The binder covered a mostly helical surface of human UPF0696 protein C11orf68. A helix near the target's N-terminus supplied alanine and methionine side chains bordered by acidic residues. Beside it lay a more polar helix and a tyrosine-containing stretch from much later in the chain.

Target sequence: EDGFTAEHLAAEAMAADMDPWLVFDARTTPATELDAWLAKYPPSQVTRYGDPGSPNSEPVGWIAVYGQGYSPNSGDVQGLQAAWEALQTSGRPITPGTLRQLAITHHVLSGKWLMHLAPGFKLDHAWAGIARAVVEGQLQVAKVSPRAKEGGRQVICVYTDDFTDRLGVLEADSAIRAAGIKCLLTYKPDVYTYLGIYRANRWHLCPTLYESRFQLGGSARGSRVLDRANNVELT

Starting design, an 85-residue minibinder: SPEEIREEIEELLEKAEELLEEAEKLFKEGVDPRKAKELLMEVFKLLWEALRLAEKLGNRELLERAYELIRRAWELLLKLRELFK

All structures and binding outcomes here were computed, and none was checked by experiment.

The binder faced the target with its second and third helices. Helix 2 ran along the target from F4 to D19. On helix 3, binder W74 sat among target A11, M14, L195, G196 and Y198, while binder R71 and R81 formed salt bridges with target E85 and D17, respectively. Each candidate was made from, and compared with, the best design so far, called the template.

## Candidate 1

L51→M with F84→L was evaluated for its predicted effect on binding, and the call was slightly favorable. On helix 2, binder M51 lay against target F4, as the leucine had. Near the end of helix 3, binder L84 kept the phenylalanine's contact with target M18. Both sites stayed hydrophobic and kept their partners, so the contacts did not explain the gain or assign it to either edit. This candidate became the template.

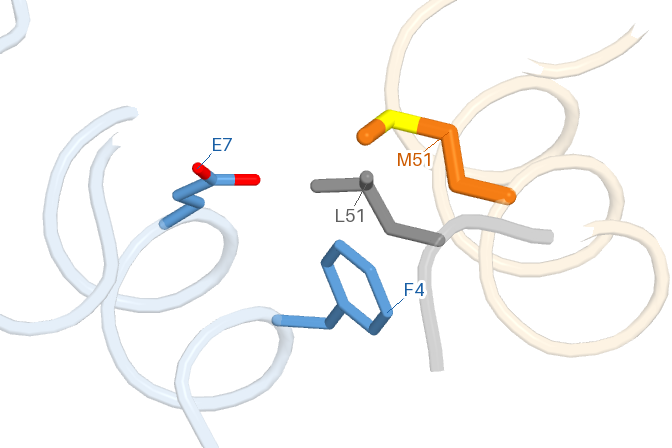
Binder L51→M beside target F4 and E7, with the old side chain in gray, the new one in orange and target residues in blue. These views use one predicted model apiece and draw its polar contacts as dashes; the text follows the consensus of the predictions, so the two can differ.

## Candidate 2

The annotation for W48→M with M51→L was that predicted binding stayed about the same. Binder W48 had rested against target E7 and H8. The methionine kept both and also reached F4, which binder residue 51 still touched as leucine. A flexible nonpolar chain seemed able to stand in for the indole at this end of helix 2. The template was unchanged.

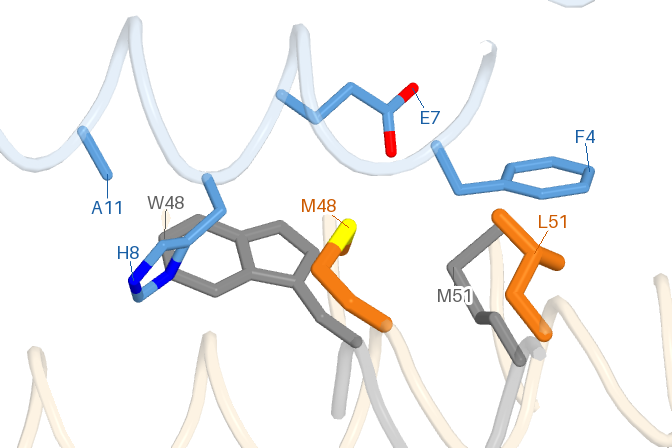
Binder W48→M and M51→L with target F4, E7, H8 and A11.

## Candidate 3

Binding was modeled for E38→R with M51→L, which neither helped nor hurt appreciably. Binder residue 38, on helix 2, had no lasting contact with the target as either glutamate or arginine, which may be why reversing its charge was tolerated. Binder residues 51 and 55 both lost contact with target F4, suggesting that those contacts contributed little. Neither edit was kept.

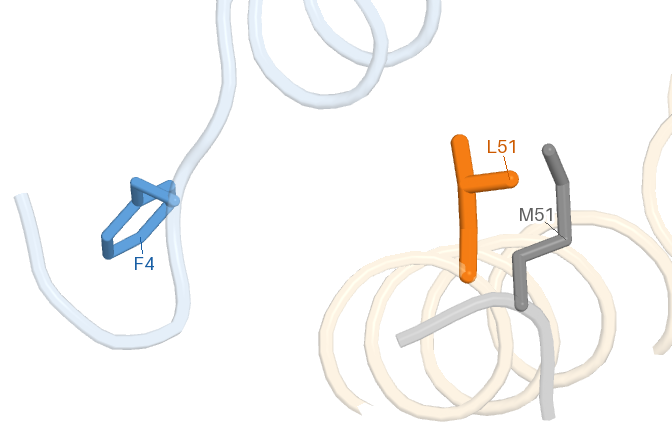
Binder M51→L near target F4.

## Candidate 4

The edit modeled here was L78→S, and it appeared to impair binding. Binder L78, on helix 3, had nestled against target V77, Q81 and Y194, whereas serine made only a hydrogen bond to Q81. Binder R81 also lost target M14, and binder M51 and E55 lost F4. New contacts elsewhere, including binder Y67 with target W203, did not make up the difference. The likely cause was that a short polar side chain left a partly hydrophobic patch uncovered. The template kept L78.

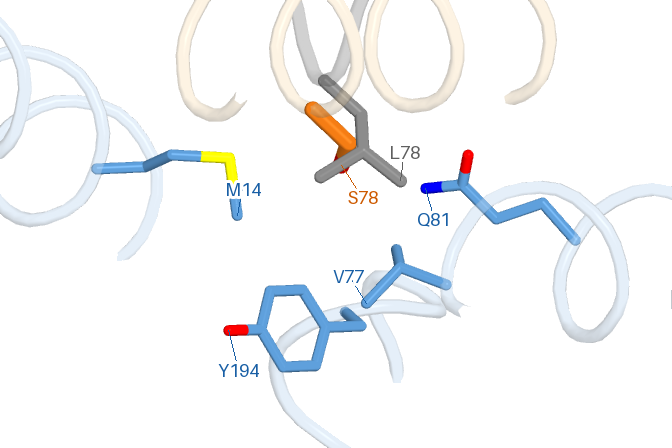
Binder L78→S with target M14, V77, Q81 and Y194.

## Candidate 5

The binder bearing M51→L and E75→R was predicted to stick to the target slightly better than the template. Binder E75, on helix 3, had placed a negative charge close to target E85, and arginine turned that pairing into a salt bridge. Binder L51 only grazed target T5 where methionine had met F4, and binder R71 came near the like charge of target R202. Relief of the repulsion at E85 was a plausible source of the gain, although the edits were not separated. Both were carried into the new template.

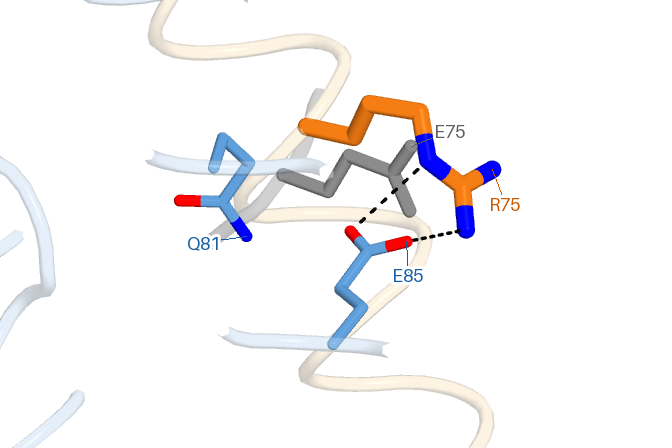
Binder E75→R beside target Q81 and E85.

## Candidate 6

Y67→W with L80→M was evaluated for its effect on computed binding, and the call was neutral. Both edits lay on helix 3. Binder residue 67 leaned on target R202 with either aromatic ring, and residue 80 only brushed target M18 before and after. Elsewhere, binder R52 gained a salt bridge with target E1 while binder R34 lost its bridge with D19, changes that may have offset each other. The template stayed as it was.

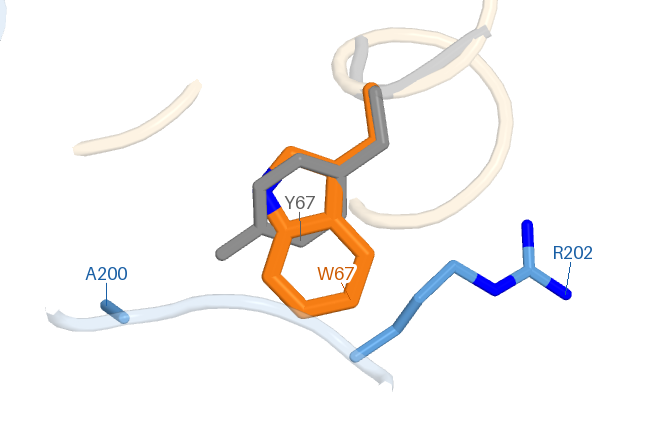
Binder Y67→W near target A200 and R202, with the old binder superimposed on the new pose.

## Candidate 7

K37→R, R75→M and E82→M were together annotated as making little difference to predicted binding. On helix 2, binder R37 did what lysine had done: it hydrogen-bonded to the backbone of target A15, touched A15 and M18, and paired with D19 while sitting near positively charged R48. Binder M75 gave up the salt bridge to target E85 and lay against Q81 and L195, and binder R71 took over the bridge. Residue 82, previously without a stable partner, reached target V77 and Q78 as methionine. The added nonpolar contact brought no net gain, and the edits were dropped.

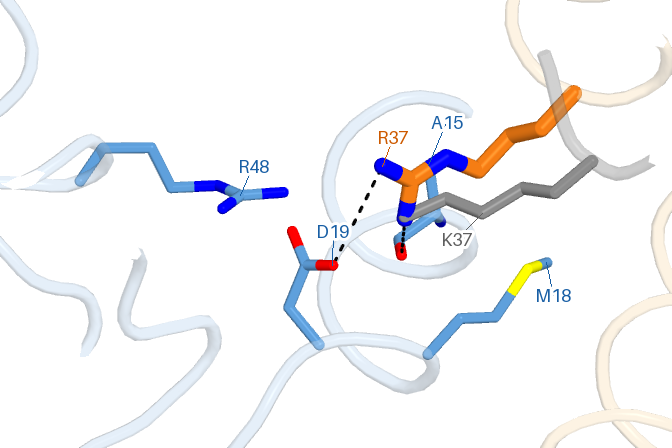
Binder K37→R with target A15, M18, D19 and R48.

## Candidate 8

Binding was computed for E38→L with R75→E, which left it about level. Binder residue 38 again stayed off the target. Residue 75 lost its salt bridge with target E85, and the glutamate settled on no partner. Binder R71 bridged to E85 instead and was no longer close to target R202, which may have compensated. A positive charge at position 75 therefore seemed dispensable. Candidate 5 remained the template.

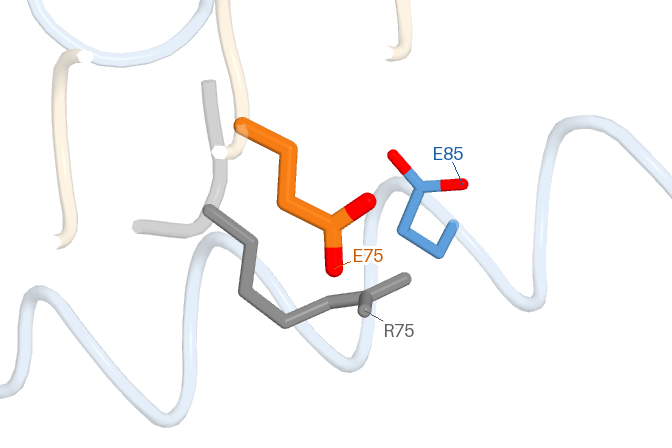
Binder R75→E near target E85.

## Candidate 9

The model in this case carried I70→L and R75→E, and the pair appeared to weaken binding slightly. Binder residue 70, on helix 3, shifted its contact from target E7 to Y198. The salt bridge with target E85 again passed from binder residue 75 to R71, but this time E75 stayed close to E85. That repulsion could account for the small decline, though an effect of I70→L could not be excluded. The edits were not kept.

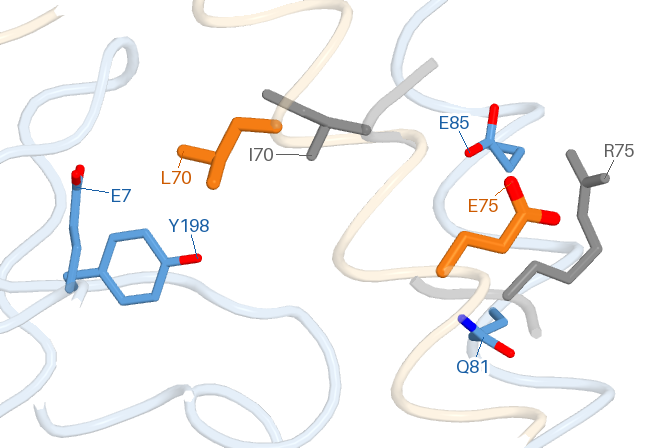
Binder R75→E and I70→L with target E7, Q81, E85 and Y198.

## Candidate 10

The binder bearing K37→R, R75→Q and L78→M was predicted to hold the target better than the template. Binder R37 kept the hydrogen bond to the backbone of target A15, the contact with M18 and the salt bridge with D19, but no longer packed against A15. Binder Q75 replaced the salt bridge to target E85 with a hydrogen bond, and binder R71 settled against E85, away from R202. Binder M78 reached target Y194 as well as M14 and Q81, which leucine had touched in the template.

The longer, more flexible methionine may have fitted this patch better, and neutral glutamine may have let R71 share E85. No edit could be credited alone, and all three went into the new template.

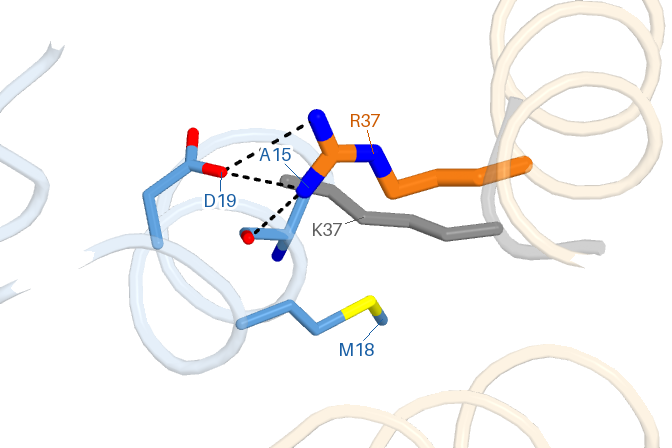
Binder K37→R beside target A15, M18 and D19.

## Candidate 11

Q75→E with M78→L was evaluated for its predicted effect on binding, and the call was strongly unfavorable. At binder position 75, the hydrogen bond to target E85 gave way to two neighboring negative charges. Binder L78 kept target M14 and Y194 but lost Q81, and binder R71 no longer lay along E85. Glutamate resembles glutamine in shape but lacks its hydrogen-bond donor, so the chemistry probably suited E85 poorly. Since E75 had cost little or nothing in candidates 8 and 9, the size of this loss may have depended on the combination. The template was retained.

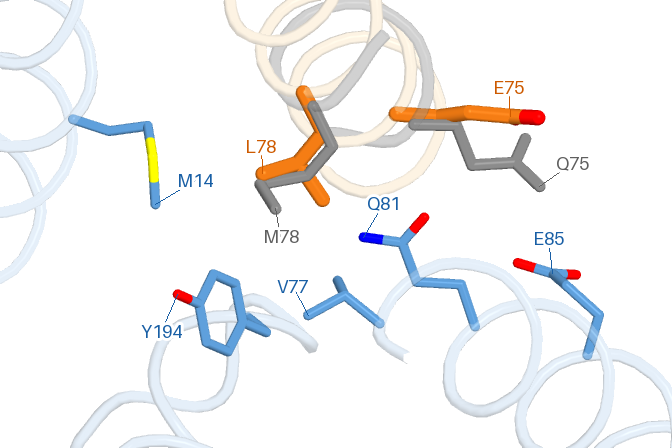
Binder M78→L and Q75→E with target M14, V77, Q81, E85 and Y194.

## Candidate 12

The annotation for K45→L, R71→Q and K79→R was weaker predicted binding. Binder R71 had both rested on target E85 and formed a salt bridge with it, whereas glutamine touched W203 instead. The other two positions had lacked stable contacts, and now binder L45 met target H8 and binder R79 bridged to E85. Binder W74 also lost target L195. A bridge from position 79 was perhaps no substitute for one from 71, although the three edits could not be disentangled. None was carried forward.

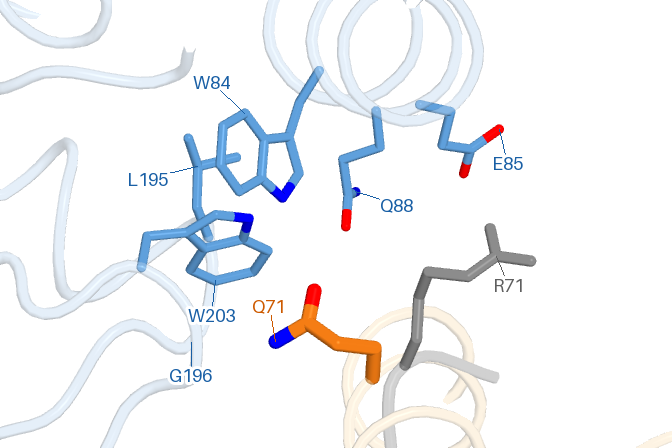
Binder R71→Q with target W84, E85, Q88, L195, G196 and W203.

## Candidate 13

Binding was modeled for L19→K, R71→M and M78→L, which together hurt it. Binder residue 19, on helix 1, made no lasting target contact in either form. Binder M71 lost the arginine's hold on target E85 and only skimmed Q88. Binder L78 kept target M14 and Y194 but exchanged Q81 for V77. A new salt bridge between binder E68 and target R202 did not rescue the design. The result was consistent with a role for R71, for M78 or for both, and the template was unchanged.

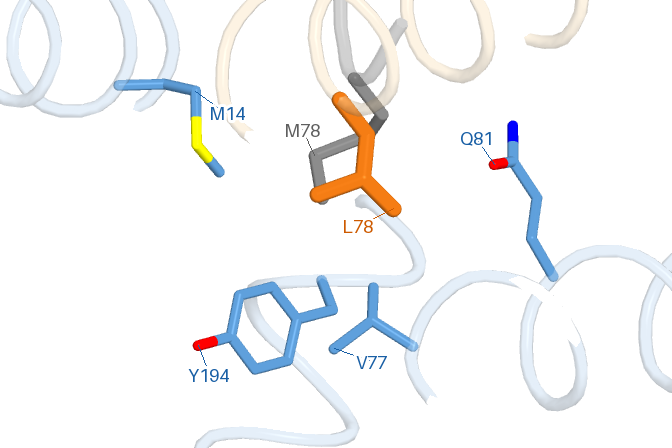
Binder M78→L among target M14, V77, Q81 and Y194.

## Candidate 14

Modeled here were Y67→W, R72→E and M78→L, and they appeared to impair binding. Binder W67 kept target R202 and added F4, while residue 72, also on helix 3, had no stable partner before or after. Binder L78 retained target M14, Q81 and Y194 and added V77. These contacts did not explain the decline. Y67→W had been tolerated in candidate 6, which pointed tentatively to the loss of methionine or the charge reversal. The edits were discarded.

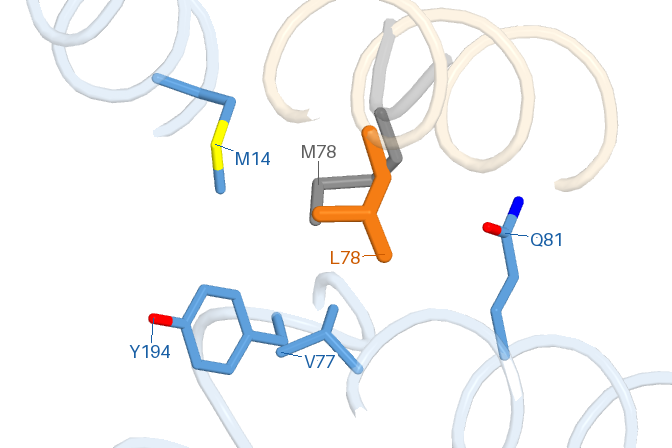
Binder M78→L shown with target M14, V77, Q81 and Y194.

## Final design

Candidate 10 was the best design overall. It differed from the start by K37→R, E75→Q, L78→M and F84→L, with position 51 back at leucine. Its predicted binding was far better than that of the starting design, and the interface was modeled with moderate confidence.

Final sequence: SPEEIREEIEELLEKAEELLEEAEKLFKEGVDPRKARELLMEVFKLLWEALRLAEKLGNRELLERAYELIRRAWQLLMKLRELLK

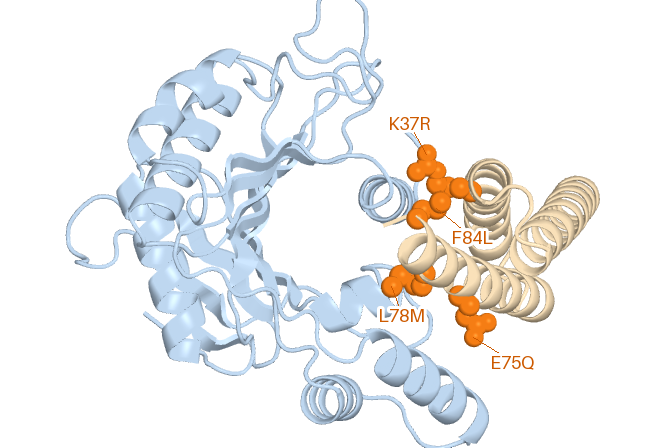
The whole final complex, with the target in pale blue, the binder in pale orange and the side chains that differ from the start as orange spheres.

## What the target wanted

The predictions favored a hydrophobic core on binder helix 3. W74 sat among target A11, M14, L195, G196 and Y198 and hydrogen-bonded to the backbone of Y194, while binder L77, L80 and L84 covered target M18. From helix 2, binder M41 and F44 covered target A11. Positions 41, 44, 74 and 77 were never edited, so their importance was inferred from contacts alone. Binder position 78 called for a sizeable nonpolar side chain against target M14, Q81 and Y194. Methionine looked preferable to leucine, though that swap always came with other edits.

Around the core, the favored design answered the target's acids with basic or neutral polar side chains: binder R34 and R37 at target D19, binder R81 at D17, and binder R71 and Q75 at E85. Binder positions 38, 48, 51 and 80 appeared tolerant of the substitutions tried.

The predictions argued most directly against a small polar residue such as serine at binder position 78. With less certainty, they argued against removing the arginine at 71 and against placing a negative charge at 75, next to target E85.